# Fitting a minibinder to a bacterial four-helix bundle

Let's begin with a methionine. It lies on a helix near the end of our target, a bacterial four-helix bundle protein, with its flexible, oily side chain in a neighborhood of lysines and arginines. Our question is what a 65-residue minibinder should offer such a surface.

Here is the target: MGKFQDLKVWQRAKNLAVYIYRITGKGEFSKDYSLKDQIRKAAVSIPSNIAEGNDLSTNKQAVNYFYIARGSSAEVLTQAIISLEINYIGQDVYDHIENECSAISGMLNRLIGVRSKKITG

And here is the starting design: DELSDEEFEKLAKAIAKELGIKDPDDFEEYVVEKADSDEDMEKVTKEFVKKNPPSPEFRKKFGLD

Co-folded model of the target and the binder:
Amino acid sequence: MGKFQDLKVWQRAKNLAVYIYRITGKGEFSKDYSLKDQIRKAAVSIPSNIAEGNDLSTNKQAVNYFYIARGSSAEVLTQAIISLEINYIGQDVYDHIENECSAISGMLNRLIGVRSKKITG
Amino acid sequence: DELSDEEFEKLAKAIAKELGIKDPDDFEEYVVEKADSDEDMEKVTKEFVKKNPPSPEFRKKFGLD
């Protein structure tokens, strides 16, 4: 078992990915294979890149993976905004996704910061 | 946010110096890894200080008591 599972931002990102799978498996969202596939891939990419950066990489490579994870968080948020506006999800579902994406991106910025100092120091 | 980052970095350096931690970036990284939000970082720091107590005077000075 890698240490990435103890990382709080990874746990939070993993839970978001599971949540995305559950909500996209129901109703009109489940019938739009294109958007469903895109948001699911973006959601899974977040914890996958966090894990890769944390356990398997130098500090320089870790920062790169954390940037990729942050980008995937922005993709999930974008696709959640779209999903809300086309009435695939309600406001309460959107609010949860937005809150989780915001928190995950904030903690990724912190990880990028601390790891970047170790590259130059 | 920039002010929050700078304030935390100063605290981490002070804690590292007080407890003999050579690299304050190692302490900062520990806290970031254990927190799931900026708000939670303070809690994680206080829990660490409780388990690894510096002097009571230090804890009072930095609001860690």

That methionine is the target's M107. Every structure and every effect on binding you will hear about is computed, not measured. At the outset, the model cannot place the binder on the target with confidence. Each trial edits the parent sequence, meaning the best design so far, and is compared with it; only an improvement is carried forward. Edited positions always belong to the binder.

## Around the target's M107

Trial 1 is D38→P, in the binder's third helix, and it gives a better predicted binder. With aspartate there is no reliable pose to inspect. With proline there is one, and the ring rests on the target's G106 and M107. Proline restricts the backbone and is often comfortable at the start of a helix, so it may steady this segment while offering the methionine a nonpolar neighbor. P38 joins the parent sequence.

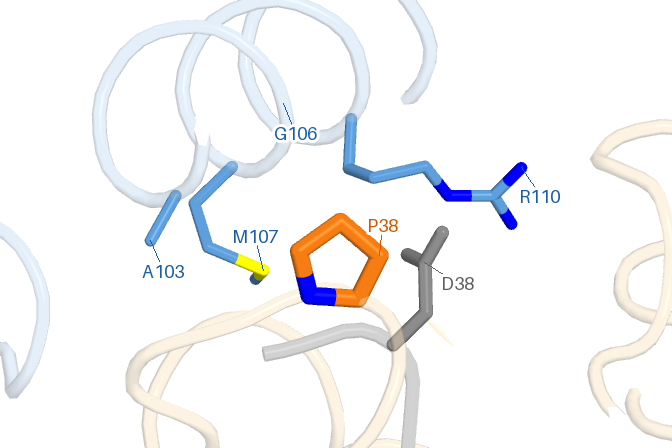
D38→P beside the target's A103, G106, M107 and R110, with the old side chain gray, the new one orange and target residues blue. In every panel, a dashed line is a polar contact in that particular model; some don't hold up in repeat predictions, and the text doesn't count them.

Trial 2 pairs F8→M in the first helix with S37→D in the loop before the third. This is a much poorer predicted binder. In the parent sequence, F8 only grazes the target's R110, and S37 only brushes its R12, A103 and M107. Such light contacts hardly explain why the pose now becomes uncertain. The binder's own fold may be disturbed, by either edit or both.

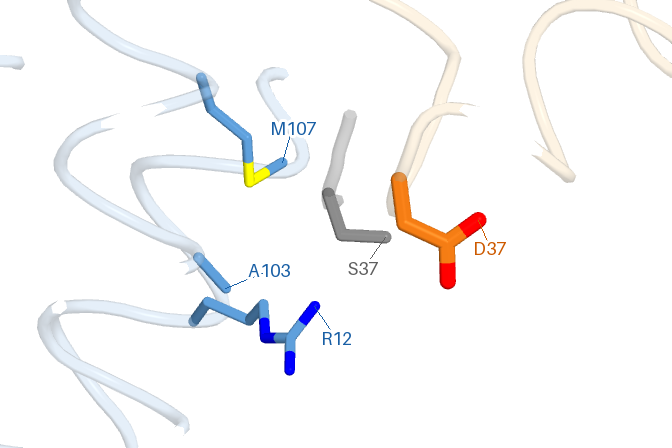
S37→D, with the target's R12, A103 and M107.

In trial 3 we make D25→E and E29→R, both in the second helix, and get about as good a predicted binder as before. The longer E25 settles against the target's K117 and K118, where aspartate just reached K117. R29 still touches the target's V114, but gives up a salt bridge to K118 and puts positive charge against R115. Elsewhere, the binder's E2 and D23 gain salt bridges to R110 and K118, while its D36 loses one to R12 and its E28 leaves V114. Gains and losses may cancel, and we keep neither edit.

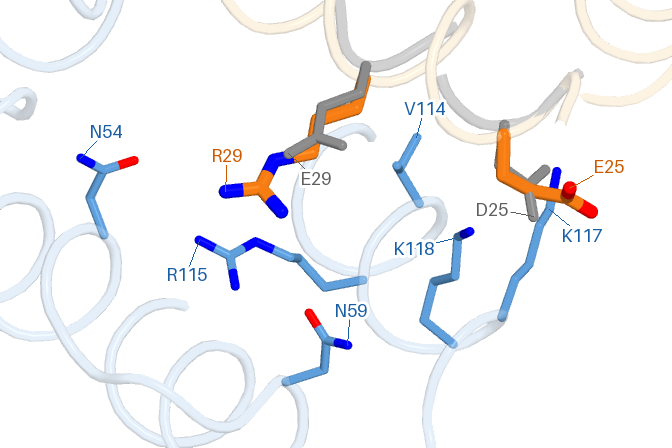
E29→R and D25→E, with the target's V114, R115, K117 and K118 among the residues drawn.

Trial 4, M41→L in the third helix, yields a far poorer predicted binder. The binder's M41 lies against the target's M107 and R110; with leucine, the model no longer settles on a pose. We often call this swap conservative, but methionine is slender and unbranched, and leucine's fork may not fit the same space.

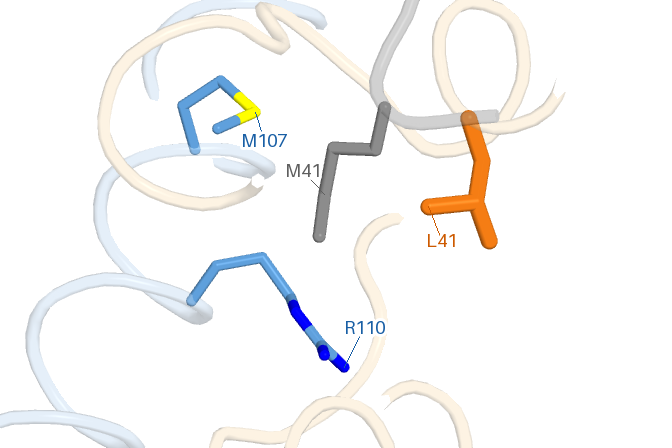
M41→L laid onto the earlier design's pose, near the target's M107 and R110.

Trial 5 combines E28→Q in the second helix with P38→Y, and the result is a much poorer predicted binder. E28 had been resting on the target's V114 and forming a salt bridge with K117, which neutral glutamine cannot do. Tyrosine, meanwhile, replaces the compact proline at G106 and M107 with a large ring. No dependable pose remains, and either edit could be responsible.

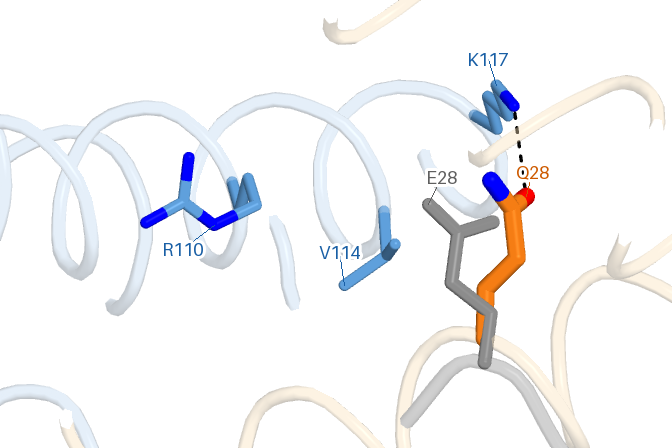
E28→Q, with the target's R110, V114 and K117.

With M41→I, trial 6 produces a far poorer predicted binder. The contact with the target's M107 and R110 gives way to an uncertain pose, just as with leucine. Isoleucine branches even closer to the backbone, so I infer that being hydrophobic and roughly the right size is not enough here.

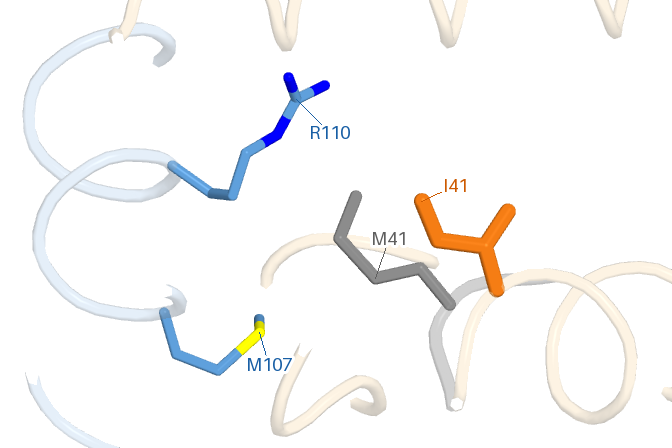
M41→I superimposed on the earlier pose, beside the target's M107 and R110.

## The target's K8, R12 and K117

Trial 7 brings K34→R in the second helix and D36→E in the following loop. Together they make a better predicted binder. Position 34 skims the target's K8 before and after. E36, like the aspartate, leans on K8 and makes a backbone hydrogen bond with R12, though the salt bridge to R12 disappears. The new contacts are farther off: the binder's D26 pairs with the target's K118, and its E29 with R115. Perhaps the whole helix sits more favorably. We cannot divide the credit, and both edits enter the parent sequence.

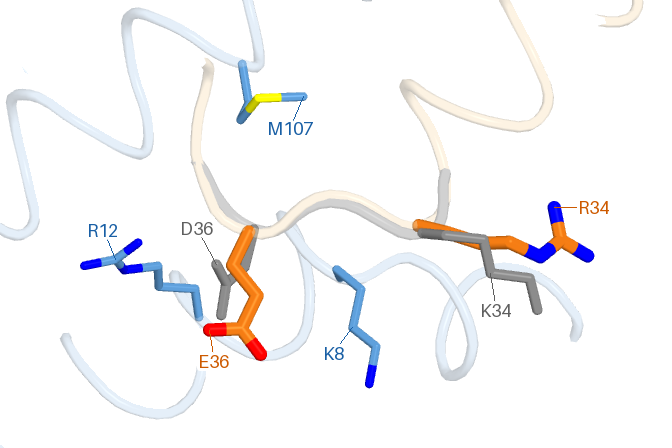
D36→E and K34→R, with the target's K8, R12 and M107.

For trial 8 we move to the first helix with E9→R, which gives a much poorer predicted binder. E9 had formed a salt bridge with the target's K117, and after the edit the binder has no reliable placement. The likely reason is simple: we have removed an attraction and set a positive charge facing a lysine.

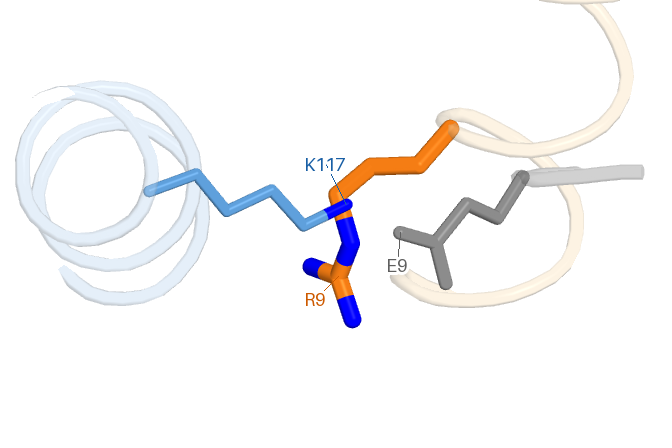
E9→R, shown with the target's K117.

Trial 9 is E36→L, a poorer predicted binder. Leucine preserves both the packing on the target's K8 and the backbone hydrogen bond with R12, so the contacts alone don't account for the drop. An acid between two basic residues may be useful even without a close salt bridge.

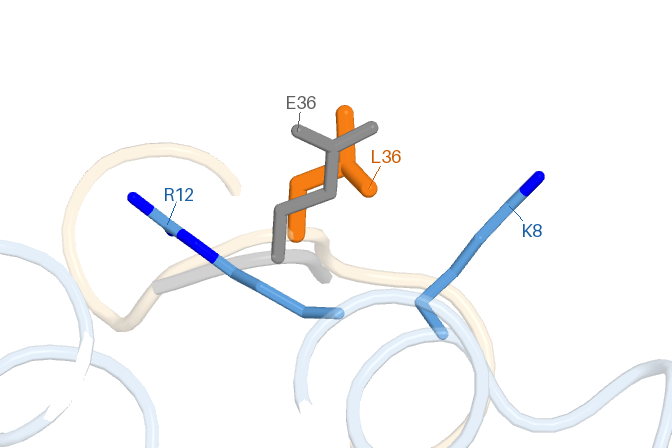
E36→L, with the target's K8 and R12.

In trial 10, D5→Y in the first helix comes with M41→A, and we have a poorer predicted binder. D5 had packed against the target's R110 and paired with its charge; tyrosine merely brushes K117. Alanine has no lasting contact with the target. The binder's V32 and A35 also leave M107, while its E36 picks up M107 and trades its backbone hydrogen bond with R12 for packing and a salt bridge. We can't separate the edits, but notice that a pose survives without M41's contacts. That suggests leucine and isoleucine bring an awkward shape, beyond simply losing a contact.

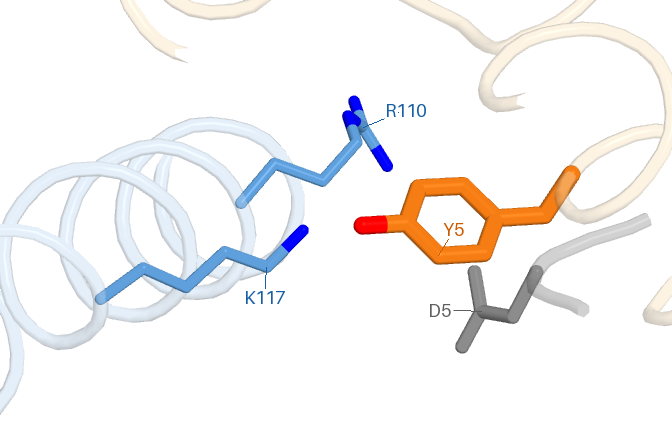
D5→Y, with the target's R110 and K117.

Trial 11 takes D5→Y with E33→Y, in the second helix. The variant is a poorer predicted binder. Y5 stays against the target's R110, but without the salt bridge. Y33 keeps the contact with L7, adds L111 and hydrogen-bonds to R115, while the backbone-to-backbone hydrogen bond with K8 is lost. Removing two acids beside a basic surface may cost more than the new packing returns.

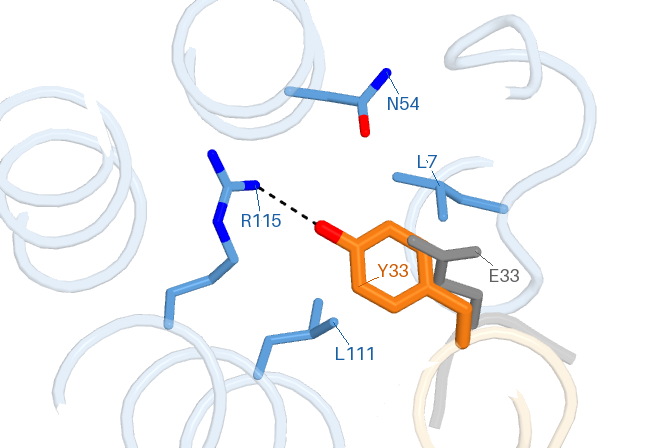
E33→Y, with the target's L7, N54, L111 and R115.

## Along the helix from M107 to K118

Trial 12 makes one small edit in the loop, A35→V, and it is a far poorer predicted binder. Alanine's methyl group sits against the target's M107; with valine, the pose becomes uncertain. My inference is that this spot has little spare room, or that the loop's backbone suits only a small residue.

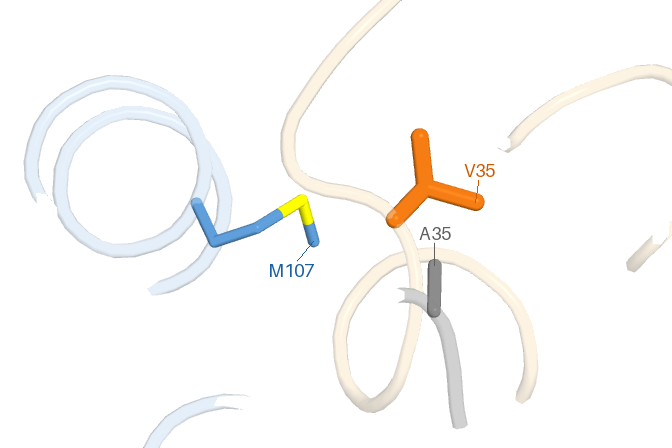
A35→V laid onto the earlier design's pose, next to the target's M107.

From E28→W and A35→R, in trial 13, comes a much poorer predicted binder, again without a convincing pose. Tryptophan replaces the acid that touched the target's V114 and paired with K117, and arginine puts a long, charged chain where alanine met M107. This fits the idea of limited room at 35, but enlarging that position is already costly by itself, so we learn little about 28.

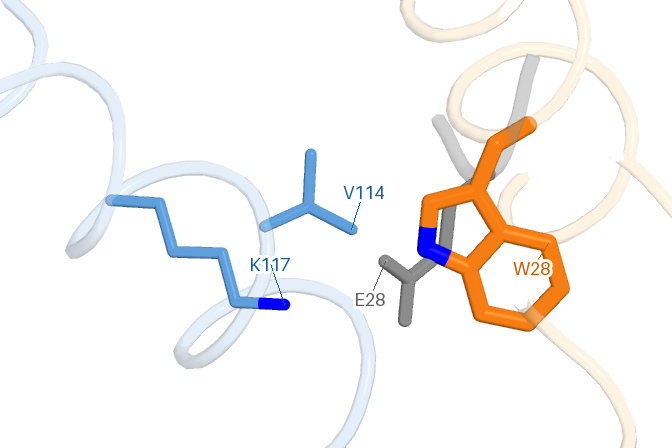
E28→W, with the target's V114 and K117.

Trial 14, D25→Y, gives us a better predicted binder. The aspartate was only just in reach of the target's K117 and K118, whereas tyrosine lies against both. Remember that lysine has a hydrocarbon stalk beneath its charge, a good surface for an aromatic ring. Glutamate also reached these lysines in trial 3, though its companion edit obscured its effect. Here the edit stands alone, and reach and packing seem to outweigh the lost charge. Y25 goes into the parent sequence.

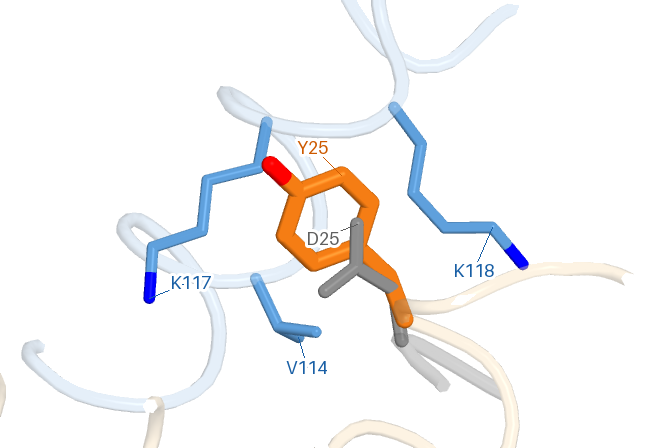
D25→Y, with the target's V114, K117 and K118.

Trial 15 tests M41→F and returns a poorer predicted binder. Phenylalanine still packs against the target's M107 and R110, but the binder's V32 and A35 lose M107, and its L3 loses a backbone hydrogen bond with R110. The rigid ring may hold its place at its neighbors' expense. None of the replacements we have seen matches the flexible methionine.

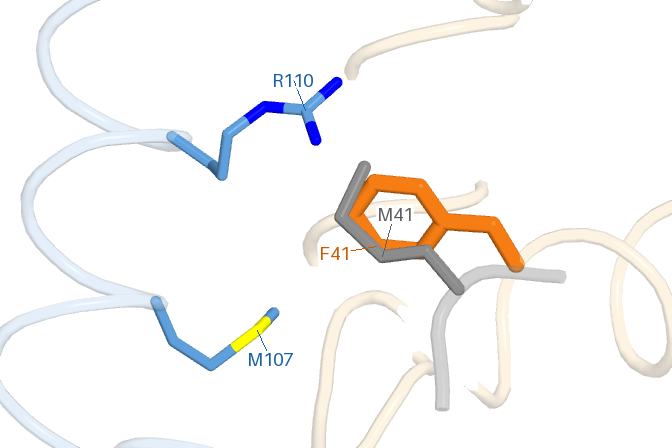
M41→F, with the target's M107 and R110.

D26→R, in the second helix, makes trial 16 a poorer predicted binder. The aspartate's salt bridge with the target's K118 is gone, and arginine finds no stable partner on the target. The hydrogen bond from the binder's L3 to R110 goes too. As at position 9, reversing a charge beside a lysine is the probable cause, although this time the pose holds.

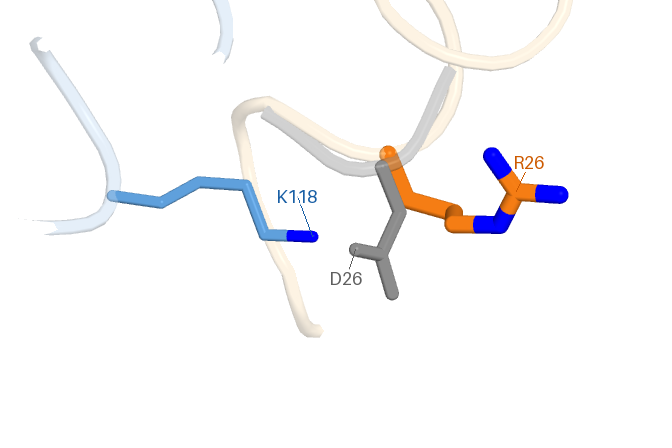
D26→R, shown with the target's K118.

Trial 17 joins D5→E to V32→A, in the second helix, for a much poorer predicted binder. D5 had been paired with the target's R110, and V32 nestled among M107, R110 and L111. Now the model cannot place the binder confidently. Glutamate keeps the charge while alanine gives up nonpolar bulk, so I suspect position 32, but this trial doesn't isolate it.

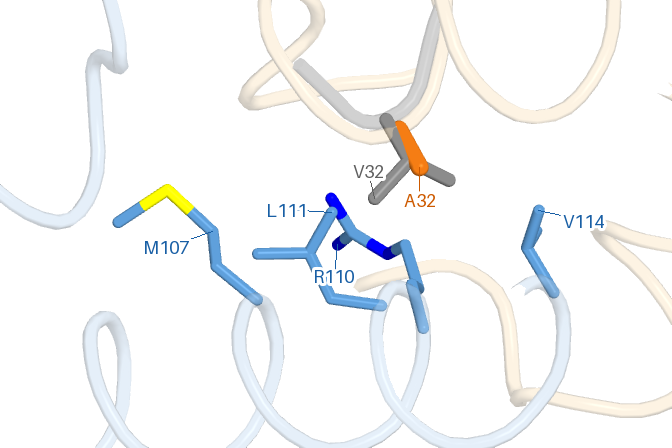
V32→A, with the target's M107, R110, L111 and V114.

In trial 18, E9→D and E33→M together make a far poorer predicted binder. The shorter D9 retains the salt bridge with the target's K117 but stops packing against it. M33 retains both the contact with L7 and the backbone hydrogen bond with K8, and the binder's L3 loses its bond to R110. These modest differences don't explain so large a fall, though shorter reach at 9 or lost charge at 33 may contribute.

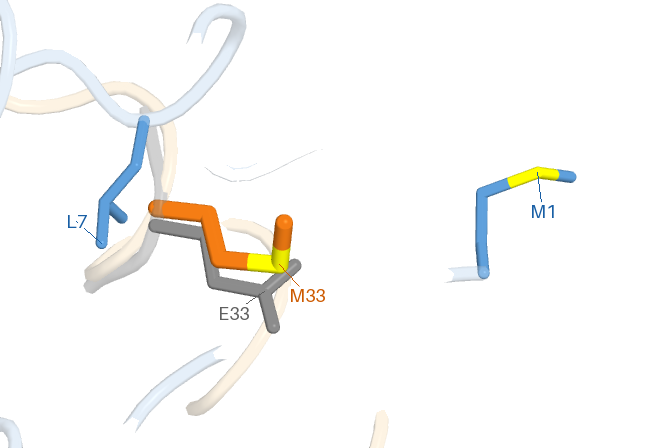
E33→M, with the target's M1 and L7.

Trial 19 is E29→D with F62→Y, in the fourth helix, and this is a better predicted binder. In the parent sequence, E29 touches the target's V114 and pairs with K118. Aspartate keeps both, and also packs and pairs with R115. Position 62 makes no sustained target contact either way. The binder's V32 gains V114, and its E33 and E36 gain salt bridges to R115 and R12, while its L3 and D5 let go of R110. The shorter acid may seat the second helix more closely, though an indirect effect of Y62 remains possible. We keep both edits.

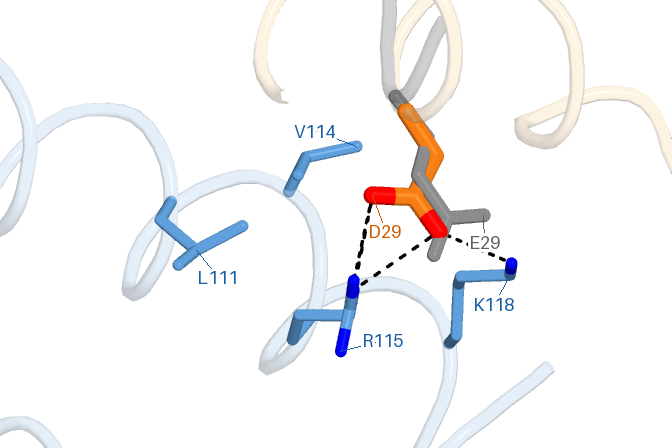
E29→D, with the target's L111, V114, R115 and K118.

## The whole interface

That gives us the best design of the run: DELSDEEFEKLAKAIAKELGIKDPYDFEDYVVERAESPEDMEKVTKEFVKKNPPSPEFRKKYGLD

It carries D25→Y, E29→D, K34→R, D36→E, D38→P and F62→Y. It is a far better predicted binder than the starting design, and its modelled interface is confident.

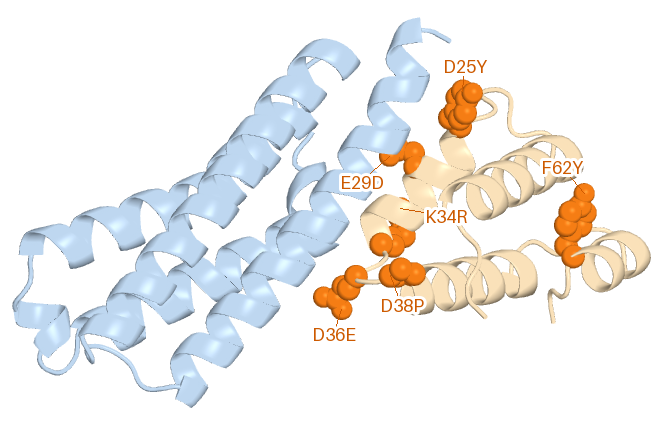
The final complex, with the target pale blue, the binder pale orange and side chains that differ from the start as orange spheres.

So what does this target want? The predictions favor a nonpolar center ringed by acids, carried largely by the binder's second helix. At the center, V32 meets the target's R110, L111 and V114, and an unbranched methionine at 41 lies on R110. Nearby, they favor a small alanine at 35 and a proline at 38, although neither is among the main contacts of the final model.

Around that center, the predictions favor acids that reach their partners: the binder's E9 and E28 for the target's K117, D26 for K118, D29 for R115 and K118, E33 for R115, and E36 for R12. E33 also rests on L7 and bonds to the backbone of K8, while E36 touches K8 and M107. At 25, they favor an aromatic ring against K117 and K118.

They disfavor positive charge at 9 or 26, leucine in place of the acid at 36, extra bulk at 35, and branched or aromatic replacements at 41. Shrinking 32, or removing the acids at 28 and 33, also looks risky, though that evidence comes only from paired edits.